Fitting an antibody to an acidic site on a STAS/SEC14 domain

How can an antibody grip a surface crowded with carboxylates? Such groups are comfortable in water, and covering them usually calls for hydrogen bonds or opposite charges in return. This was the problem posed by a STAS/SEC14 domain-containing protein from a Verrucomicrobiota bacterium, where an acidic loop lay beside basic and nonpolar side chains. All the structures and binding outcomes here were computed, with no affinity measurements behind them.

The target sequence was: MMNPEPIEYTLRSYPRFPRYWYYPKFRLATWHPTGVLTDAVADQIIEFIEMQEHDQDELFDRYTDFSGLTKVRLKVNHIFEIARRRRSAREPVNSAFFADQPVTLSIAKMYEGLMERAMITVRVFEKRETAAEWLDVPLQILYPPSKKK

The starting antibody Fv was: VH: EVQLQESGPSLVKPSQTLSLTCSVTGDSVSRKYWSWIRKFPGNKLEYMGYIHNAGVTIYHPSLKSRISITRDTSKNQYYLQLNSVTTEDTATYYCASIRLDVWGAGTTVTVSS VL: DIVLTQSPATLSVTPGDSVSLSCRASQSRNNRKHWYQQKSHESPRLLIKYVKILESGIPSRFSGSGSGTDFTLSINSVETEDFGMYFCQQEKHSLRTFGGGTKLEIK

The predicted pose of the binder on its target:
């Protein structure tokens, strides 16, 4: 039996990565961390992205939603290490960060600067609406699944 | 090395269903995403749609009411069905990987009385 | 609904000439723009991916450039095996469309 129409918002969740999702229709991976952002938590996004790169047969964009964070304990040297690692990526993709608090905005802006001229194009947004416009996706999918905003 | 080969009829009558098979070797049909593309007389290419590794399909909007892409993992094949064909569906049909870096040889289908 | 306009429709050149083929997208400024070659009786062959990345096994005389909605395939010193059709292609998420093609032919 064939689907009469494709599901526009087909969505995958991952038991090992409970705050991460993938939307095949939009080729978009989303991350909605909560609580404290540590080096270890940041490494989880790298592990998730690498899993997606292995599992997906096409390039995908990324959306990181920092609005659920209460504190940032990332070491600056670790941010530099992540940037060096991600700058070696050879596939051109977009990575949007949503940050609506001063500390998270500063961290996202630092990463944006470190990724200047990389194959991964990083941009930081203070409004979900402008991130959705830049990614060309429905605003609804930039909220955590099953939540209303 | 991934290889793709189309098979099916070369002649189909108007109003019938066009059915094509793509045989995949060198990879599992369930592990990757697979496409159908067609080239009309006059060298116009049209991306028809693809099947996702989870079996979900995405189709060109102009074809949504008529097209079906399916797969059979036991035979390592995927399929195109195009219903209610007209002479405007005469084309060379290709199967290809989603990245469009691996293509089959193509099979020409004529829709004629 | 994204239209790719290729120009010129036909380009007649002598082997050794250097040429540029143009493609313009009606919208979508992303870098998911690609170039294909199709010779007579052959399947399309990917040449350039993501505007400027040369596919493995493609001669270095081929190159790509562009920004926004305009992108270009360049061939430095055309060889006799280069004659045939050239198509540009774009991706906006799952929507994929091709340009109308440019025929490269011997003068």
């Amino acid at each position: 039996m064939m689907n009469p129409e494709p599901i526009e918002y087909t969505l995958r969740s991952y038991p090992r990565f409970p705050r991460y999702w993938y939307y095949p229709k939009f080729r978009l991976a989303t991350w909605h961390p909560t609580g404290v952002l540590t080096d270890a938590v940041a490494d989880q996004i790298i592990e998730f992205i690498e899993m997606q790169e292995h599992d997906q047969d096409e390039l995908f964009d990324r959306y990181t939603d920092f609005s659920g964070l209460t504190k940032v304990r990332l070491k600056v040297n670790h941010i530099f290490e992540i940037a060096r690692r991600r700058r070696s990526a050879r596939e051109p993709v977009n990575s949007a960060f949503f940050a609506d608090q001063p500390v998270t905005l500063s961290i996202a802006k630092m990463y944006e600067g470190l990724m200047e001229r990389a194959m991964i194009t990083v941009r930081v947004f203070e409004k979900r609406e402008t991130a959705a416009e830049w990614l060309d996706v429905p605003l609804q999918i930039l909220y955590p699944p099953s939540k209303k905003k | 090395e991934v290889q793709l080969q189309e098979s099916g009829p070369s002649l189909v009558k108007p109003s019938q269903t066009l059915s094509l098979t793509c045989s995949v070797t060198g990879d599992s049909v369930s592990r990757k995403y697979w496409s159908w593309i067609r080239k009309f007389p006059g060298n116009k290419l049209e991306y028809m749609g693809y099947i996702h590794n989870a079996g979900v399909t995405i189709y060109h909007p102009s074809l949504k009411s008529r097209i079906s892409i399916t797969r059979d993992t036991s035979k390592n094949q995927y399929y195109l069905q195009l219903n209610s064909v007209t002479t405007e569906d005469t084309a060379t049909y290709y199967c290809a990987s989603i990245r469009l870096d691996v293509w089959g040889a193509g099979t020409t289908v004529t829709v004629s009385s | 609904d994204i239209v790719l306009t290729q120009s010129p429709a036909t380009l007649s050149v002598t082997p050794g000439d250097s040429v540029s083929l143009s493609c313009r997208a009606s919208q979508s400024r992303n870098n998911r723009k690609h170039w294909y070659q199709q010779k007579s009786h052959e399947s399309p062959r990917l040449l350039i991916k993501y505007v400027k990345i040369l596919e493995s096994g493609i001669p270095s005389r081929f190159s790509g450039s562009g920004s926004g909605t305009d992108f270009t395939l360049s061939i430095n010193s055309v060889e006799t095996e280069d004659f045939g059709m050239y198509f540009c292609q774009q991706e906006k998420h799952s929507l994929r469309t091709f340009g109308g093609g440019t025929k490269l032919e011997i003068k």

Numbering runs sequentially along each chain. Antibody residues carry VH or VL, and all others belong to the target. Each candidate was made from, and compared with, the best design so far, called the reference.

We began with VH I to V at position 58 and VL E to W at position 91. The isoleucine had grazed K25, and the glutamate had formed a salt bridge with R27. Against the reference, the pair likely lost heavily on binding. No reliable pose emerged. Trading a charge partner for a bulky indole was a plausible cause, but neither replacement was tested alone.

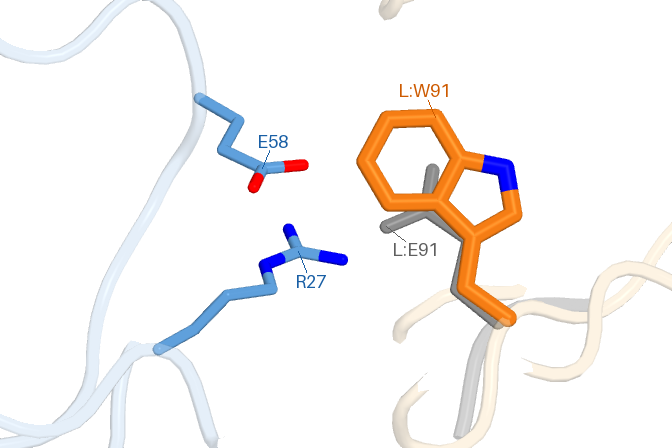
VL E91W near R27 and E58, laid onto the earlier pose, with the old side chain gray, the new one orange and target residues blue. Here and below, any dashes link polar atoms that lie close in one sampled model; the description keeps to bonds found in a majority of the models.

Next came VL N to F at position 31, where the asparagine had only brushed P92. Placed in the reference, it shifted predicted binding very favorably and was carried forward. The phenylalanine made no steady target contact, so the contacts did not explain the gain.

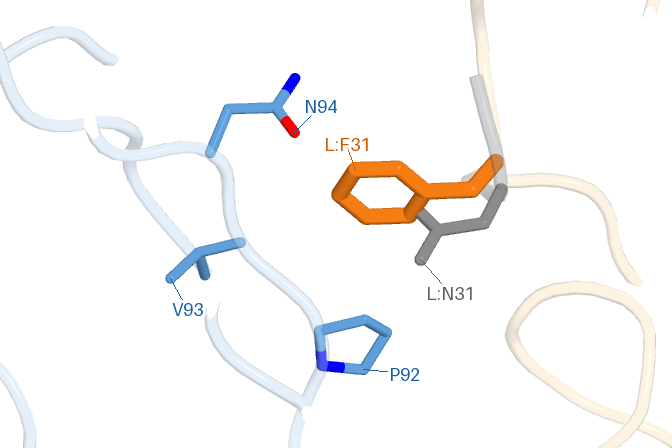
VL N31F with P92, V93 and N94.

VH I to Y at position 98 changed a residue that had packed on D57. Here is what it did: it lowered predicted affinity. The tyrosine packed on D57 and E58 and hydrogen-bonded to R27 and E58, but VL R96 lost its salt bridge to E58. The larger ring may have disturbed a better existing arrangement.

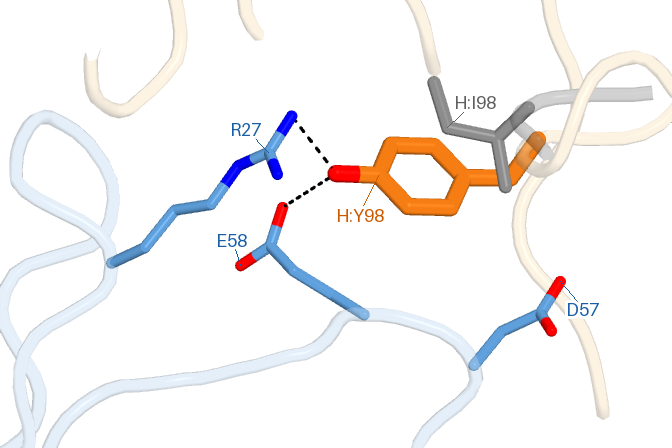
VH I98Y with R27, D57 and E58.

Another candidate combined VH K to Q at position 32 with VH Y to R at position 50. The lysine had packed on D57, and the tyrosine had hydrogen-bonded to E58. This candidate likely lost on binding. The arginine formed a salt bridge with E58, but the glutamine hardly reached D57, and VH Y33, I98 and R99 each lost an interaction with that aspartate. The new bridge apparently could not pay for this loosening.

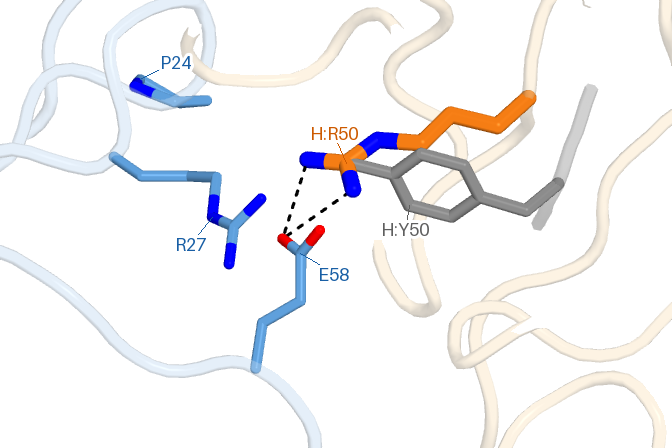
VH Y50R with P24, R27 and E58.

VL Y to P at position 50 replaced a ring that had rested on L59 and P92. It shifted predicted binding sharply for the worse, leaving no trustworthy pose. Proline probably gave up that nonpolar packing and may also have distorted CDR-L2.

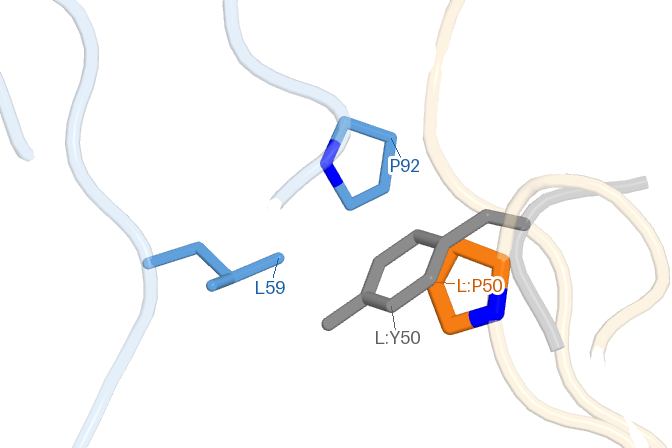
VL Y50P with L59 and P92.

VL Y to F at position 50 was then paired with VH Y to S at position 33. The VL tyrosine had covered L59 and P92, while the VH tyrosine had packed on D57 and E58 and bonded to D57 through its backbone. The pair raised predicted affinity and became the reference. Phenylalanine kept the packing and also touched E91. Serine kept the backbone bond and added its own hydrogen bond to D57. Elsewhere, VH H52 met Y22 and VH I98 met E58, though VH R99 lost its salt bridge to D57. A small hydroxyl may have suited the acidic loop, but the credit could not be divided.

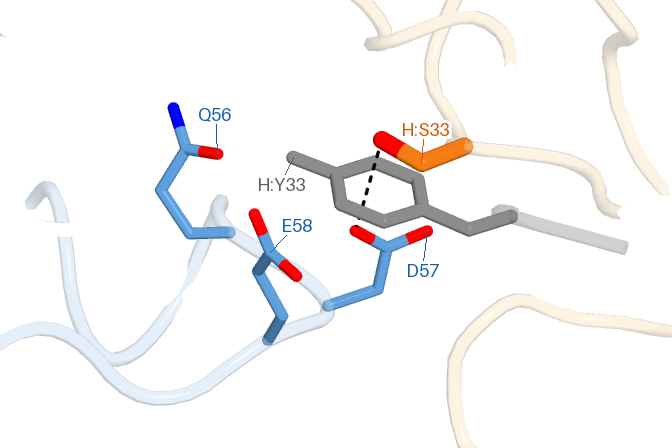
VH Y33S with Q56, D57 and E58.

VH N to L at position 53 altered a residue in faint contact with D55 and Q56. It likely tied with the reference, which stayed in place. Leucine packed on Q56, while VL R29 lost its packing on D136. Nonpolar contact seemed to offer little at this polar edge.

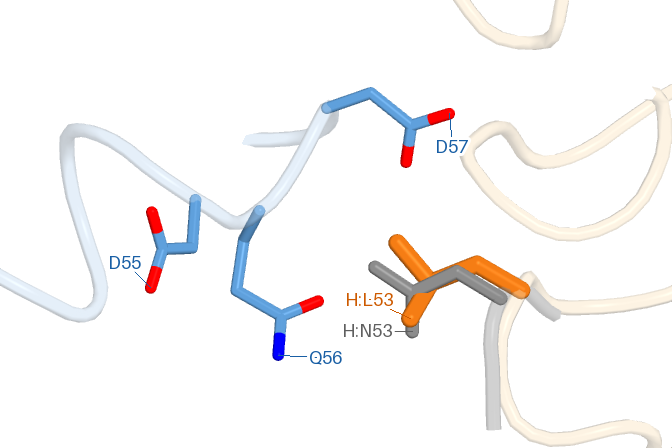
VH N53L with D55, Q56 and D57.

Then came VH R to L at position 31 with VH Y to F at position 50. The arginine had skimmed D55, and the tyrosine had packed on and hydrogen-bonded to E58. Predicted binding stayed about where it was, and neither was kept. Leucine found no steady partner, and phenylalanine only grazed P24, suggesting that the hydroxyl's bond to E58 was dispensable.

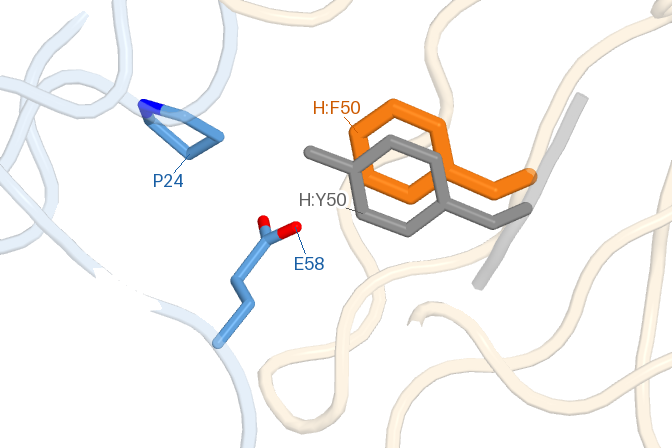
VH Y50F with P24 and E58.

VH N to K at position 53 came with VL F to L at position 31. The asparagine had lightly touched D55 and Q56, and the phenylalanine had by now just reached D136. Together they raised predicted affinity, and both were carried forward. Lysine formed a salt bridge with D55 and a hydrogen bond to Q52, while leucine had no steady contact. VH K32 and R99 gained bonds to the backbone of D55 and Q56, respectively, although VL R29 lost its packing on D136 and VL H93 its bond to the F26 backbone. Given leucine's earlier tie at VH 53, charge pairing was an attractive explanation, but the lysine was never isolated.

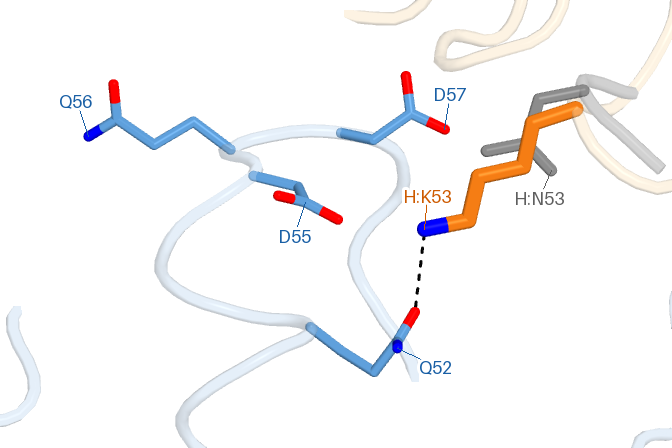
VH N53K with Q52, D55, Q56 and D57.

VL N to D at position 30 changed an amide that had hydrogen-bonded to the W134 backbone. Against the reference it was a likely tie and was set aside. Aspartate made no steady contact, and backbone bonds from VH R99 to Q56 and VL R32 to P92 also disappeared. These bonds apparently mattered little.

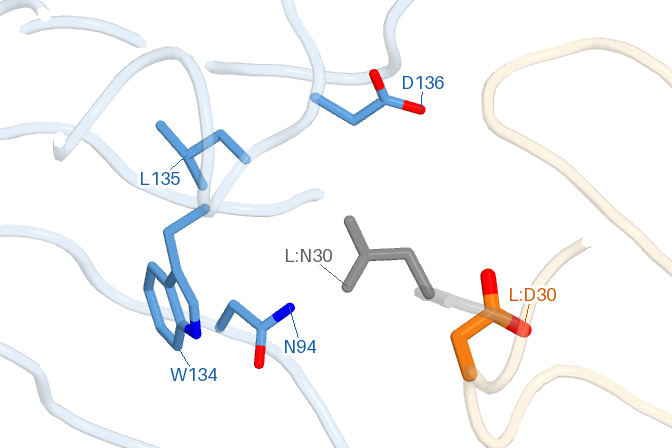
VL N30D with N94, W134, L135 and D136.

VL H to G at position 93 removed a ring that had packed on F26 and D136 and hydrogen-bonded to the backbone of L135 and D136. Predicted binding shifted unfavorably. Only the main-chain bond to R27 survived, suggesting that the imidazole's packing and bonding had helped anchor CDR-L3.

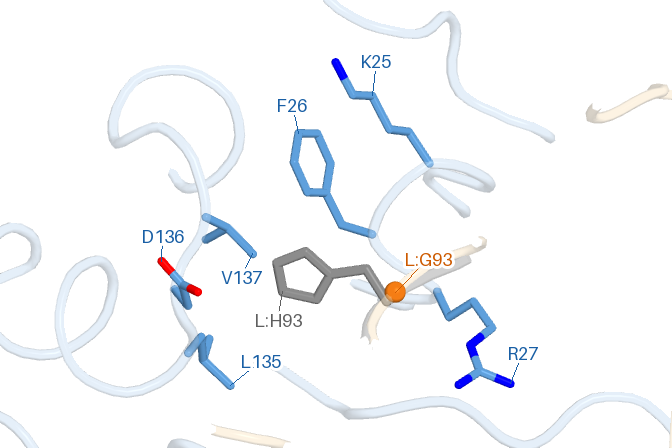
VL H93G with K25, F26, R27, L135, D136 and V137.

The same VL H to G at position 93 was also tried with VH I to V at position 58, where isoleucine now packed on P24. This lowered predicted affinity too. Valine still packed on P24, while glycine again kept only the bond to R27. The missing histidine seemed sufficient to explain the loss.

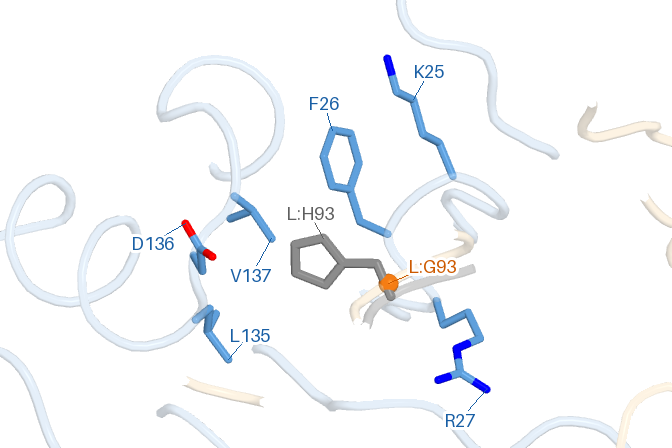
VL H93G in the paired candidate, with K25, F26, R27, L135, D136 and V137.

VL R to H at position 29 replaced a side chain that had glanced off E133 and D136. It likely tied on binding and was not adopted. Histidine held no steady contact, and VL N30 and R32 lost their bonds to the W134 and P92 backbones. The arginine had probably contributed little, despite the nearby acids.

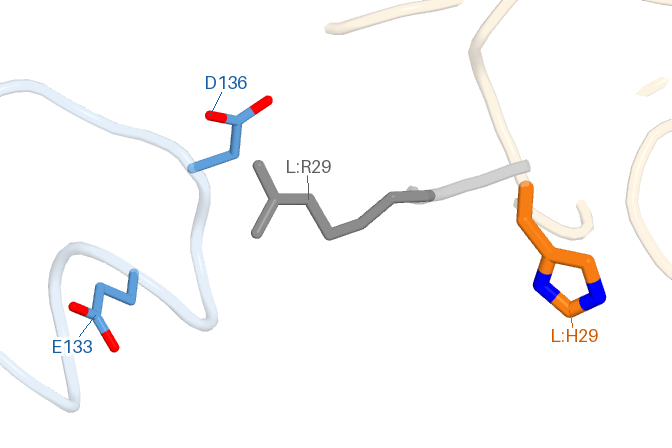
VL R29H with E133 and D136.

We then came to VH S to T at position 33 with VH R to Y at position 99. The serine had hydrogen-bonded to D57. The arginine had bonded to the backbone of Q56 and D57, packed on both and on L59, and formed a salt bridge with E91. The pair moved predicted binding unfavorably. Threonine merely brushed D57 and E58. Tyrosine retained the contacts with D57 and L59 but lost Q56 and E91, while VH K53 lost its bridge to D55 and VH Y50 its packing on E58. Either replacement could have weakened the polar network.

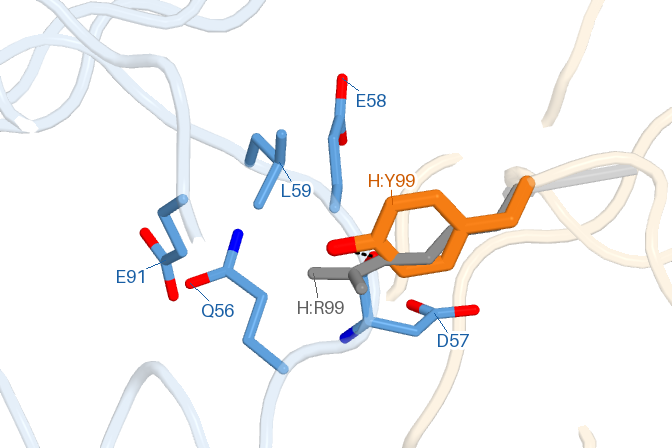
VH R99Y with Q56, D57, E58, L59 and E91.

VL N to P at position 30 again replaced the amide bonded to the W134 backbone. It kept predicted affinity roughly unchanged, and the reference stood. Proline, like aspartate, made no steady contact, reinforcing the impression that this bond was optional.

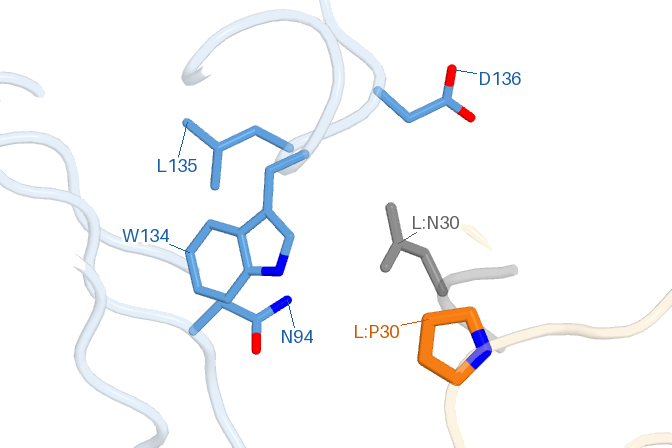
VL N30P with N94, W134, L135 and D136.

VH A to S at position 54 changed a residue with no steady target contact. The likely result was a tie, so alanine stayed. Serine just reached R12, presumably too lightly to matter.

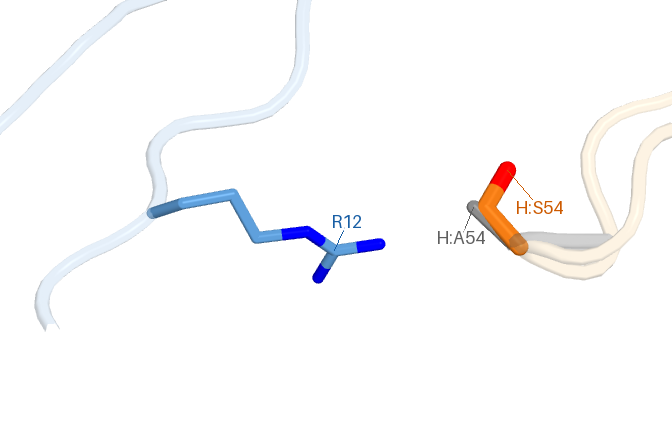
VH A54S with R12.

VH I to T at position 98 was combined with VL R to K at position 96. The isoleucine had packed on D57 and E58, and the arginine had bridged to E58 while lying near the like charge of R27. Predicted binding remained about level, and neither was retained. Threonine preserved the packing. Lysine stayed near R27 but lost the bridge, while VH H52 gained a hydrogen bond to E58, perhaps compensating. That bridge was therefore not indispensable, and the earlier tyrosine's bulk may have been a problem in itself.

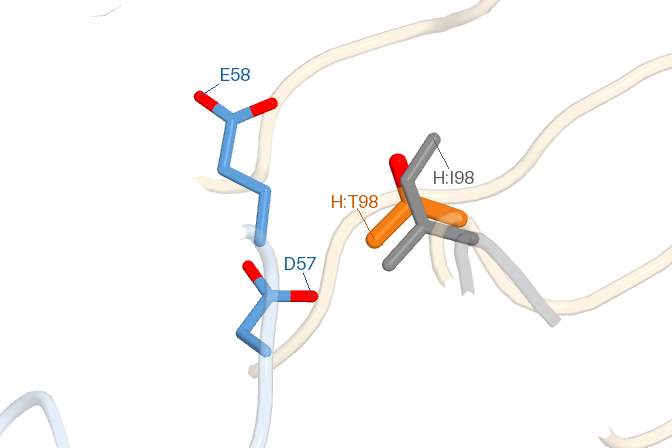
VH I98T with D57 and E58.

The best design overall carried VH Y33S and N53K with VL N31L and Y50F. It was predicted to bind far better than the start, with a confidently modelled interface.

Its sequence was: VH: EVQLQESGPSLVKPSQTLSLTCSVTGDSVSRKSWSWIRKFPGNKLEYMGYIHKAGVTIYHPSLKSRISITRDTSKNQYYLQLNSVTTEDTATYYCASIRLDVWGAGTTVTVSS VL: DIVLTQSPATLSVTPGDSVSLSCRASQSRNLRKHWYQQKSHESPRLLIKFVKILESGIPSRFSGSGSGTDFTLSINSVETEDFGMYFCQQEKHSLRTFGGGTKLEIK

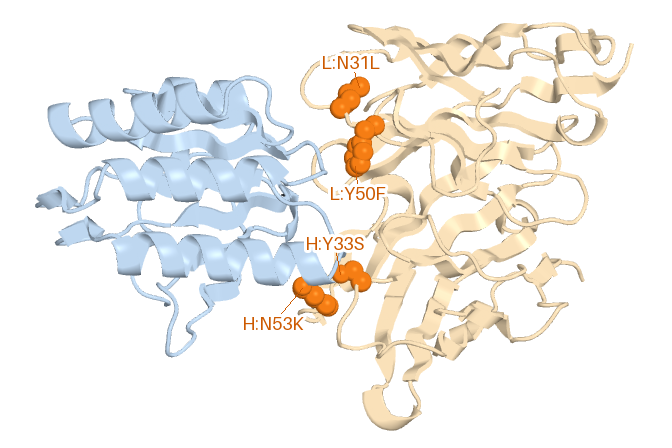
The final complex, with the target pale blue, the antibody pale orange and side chains that differ from the start as orange spheres.

So what did this target want? The predictions favored meeting the acidic stretch from D55 to E58 with well-placed donors and positive charges: serine at VH 33, lysines at VH 32 and 53, and arginine at VH 99, though the evidence for each came from paired replacements. They favored a compact side chain at VH 98, an aromatic ring at VL 50 over L59 and P92, and histidine at VL 93 against F26 and D136. Salt bridges from VL E91 to R27, VL R32 to D61 and VL K92 to D136 supported the modelled interface, without individual tests. Nonpolar residues at VL 31 featured in the improved designs for reasons the contacts left unclear, while changes at VL 29, VL 30 and VH 54 made little difference.

The predictions argued against proline at VL 50, glycine at VL 93, tyrosine at VH 98 and, less certainly, tryptophan at VL 91. Above all, they gave no reward to a new bond that came at the cost of the surrounding grip on D57 and E58.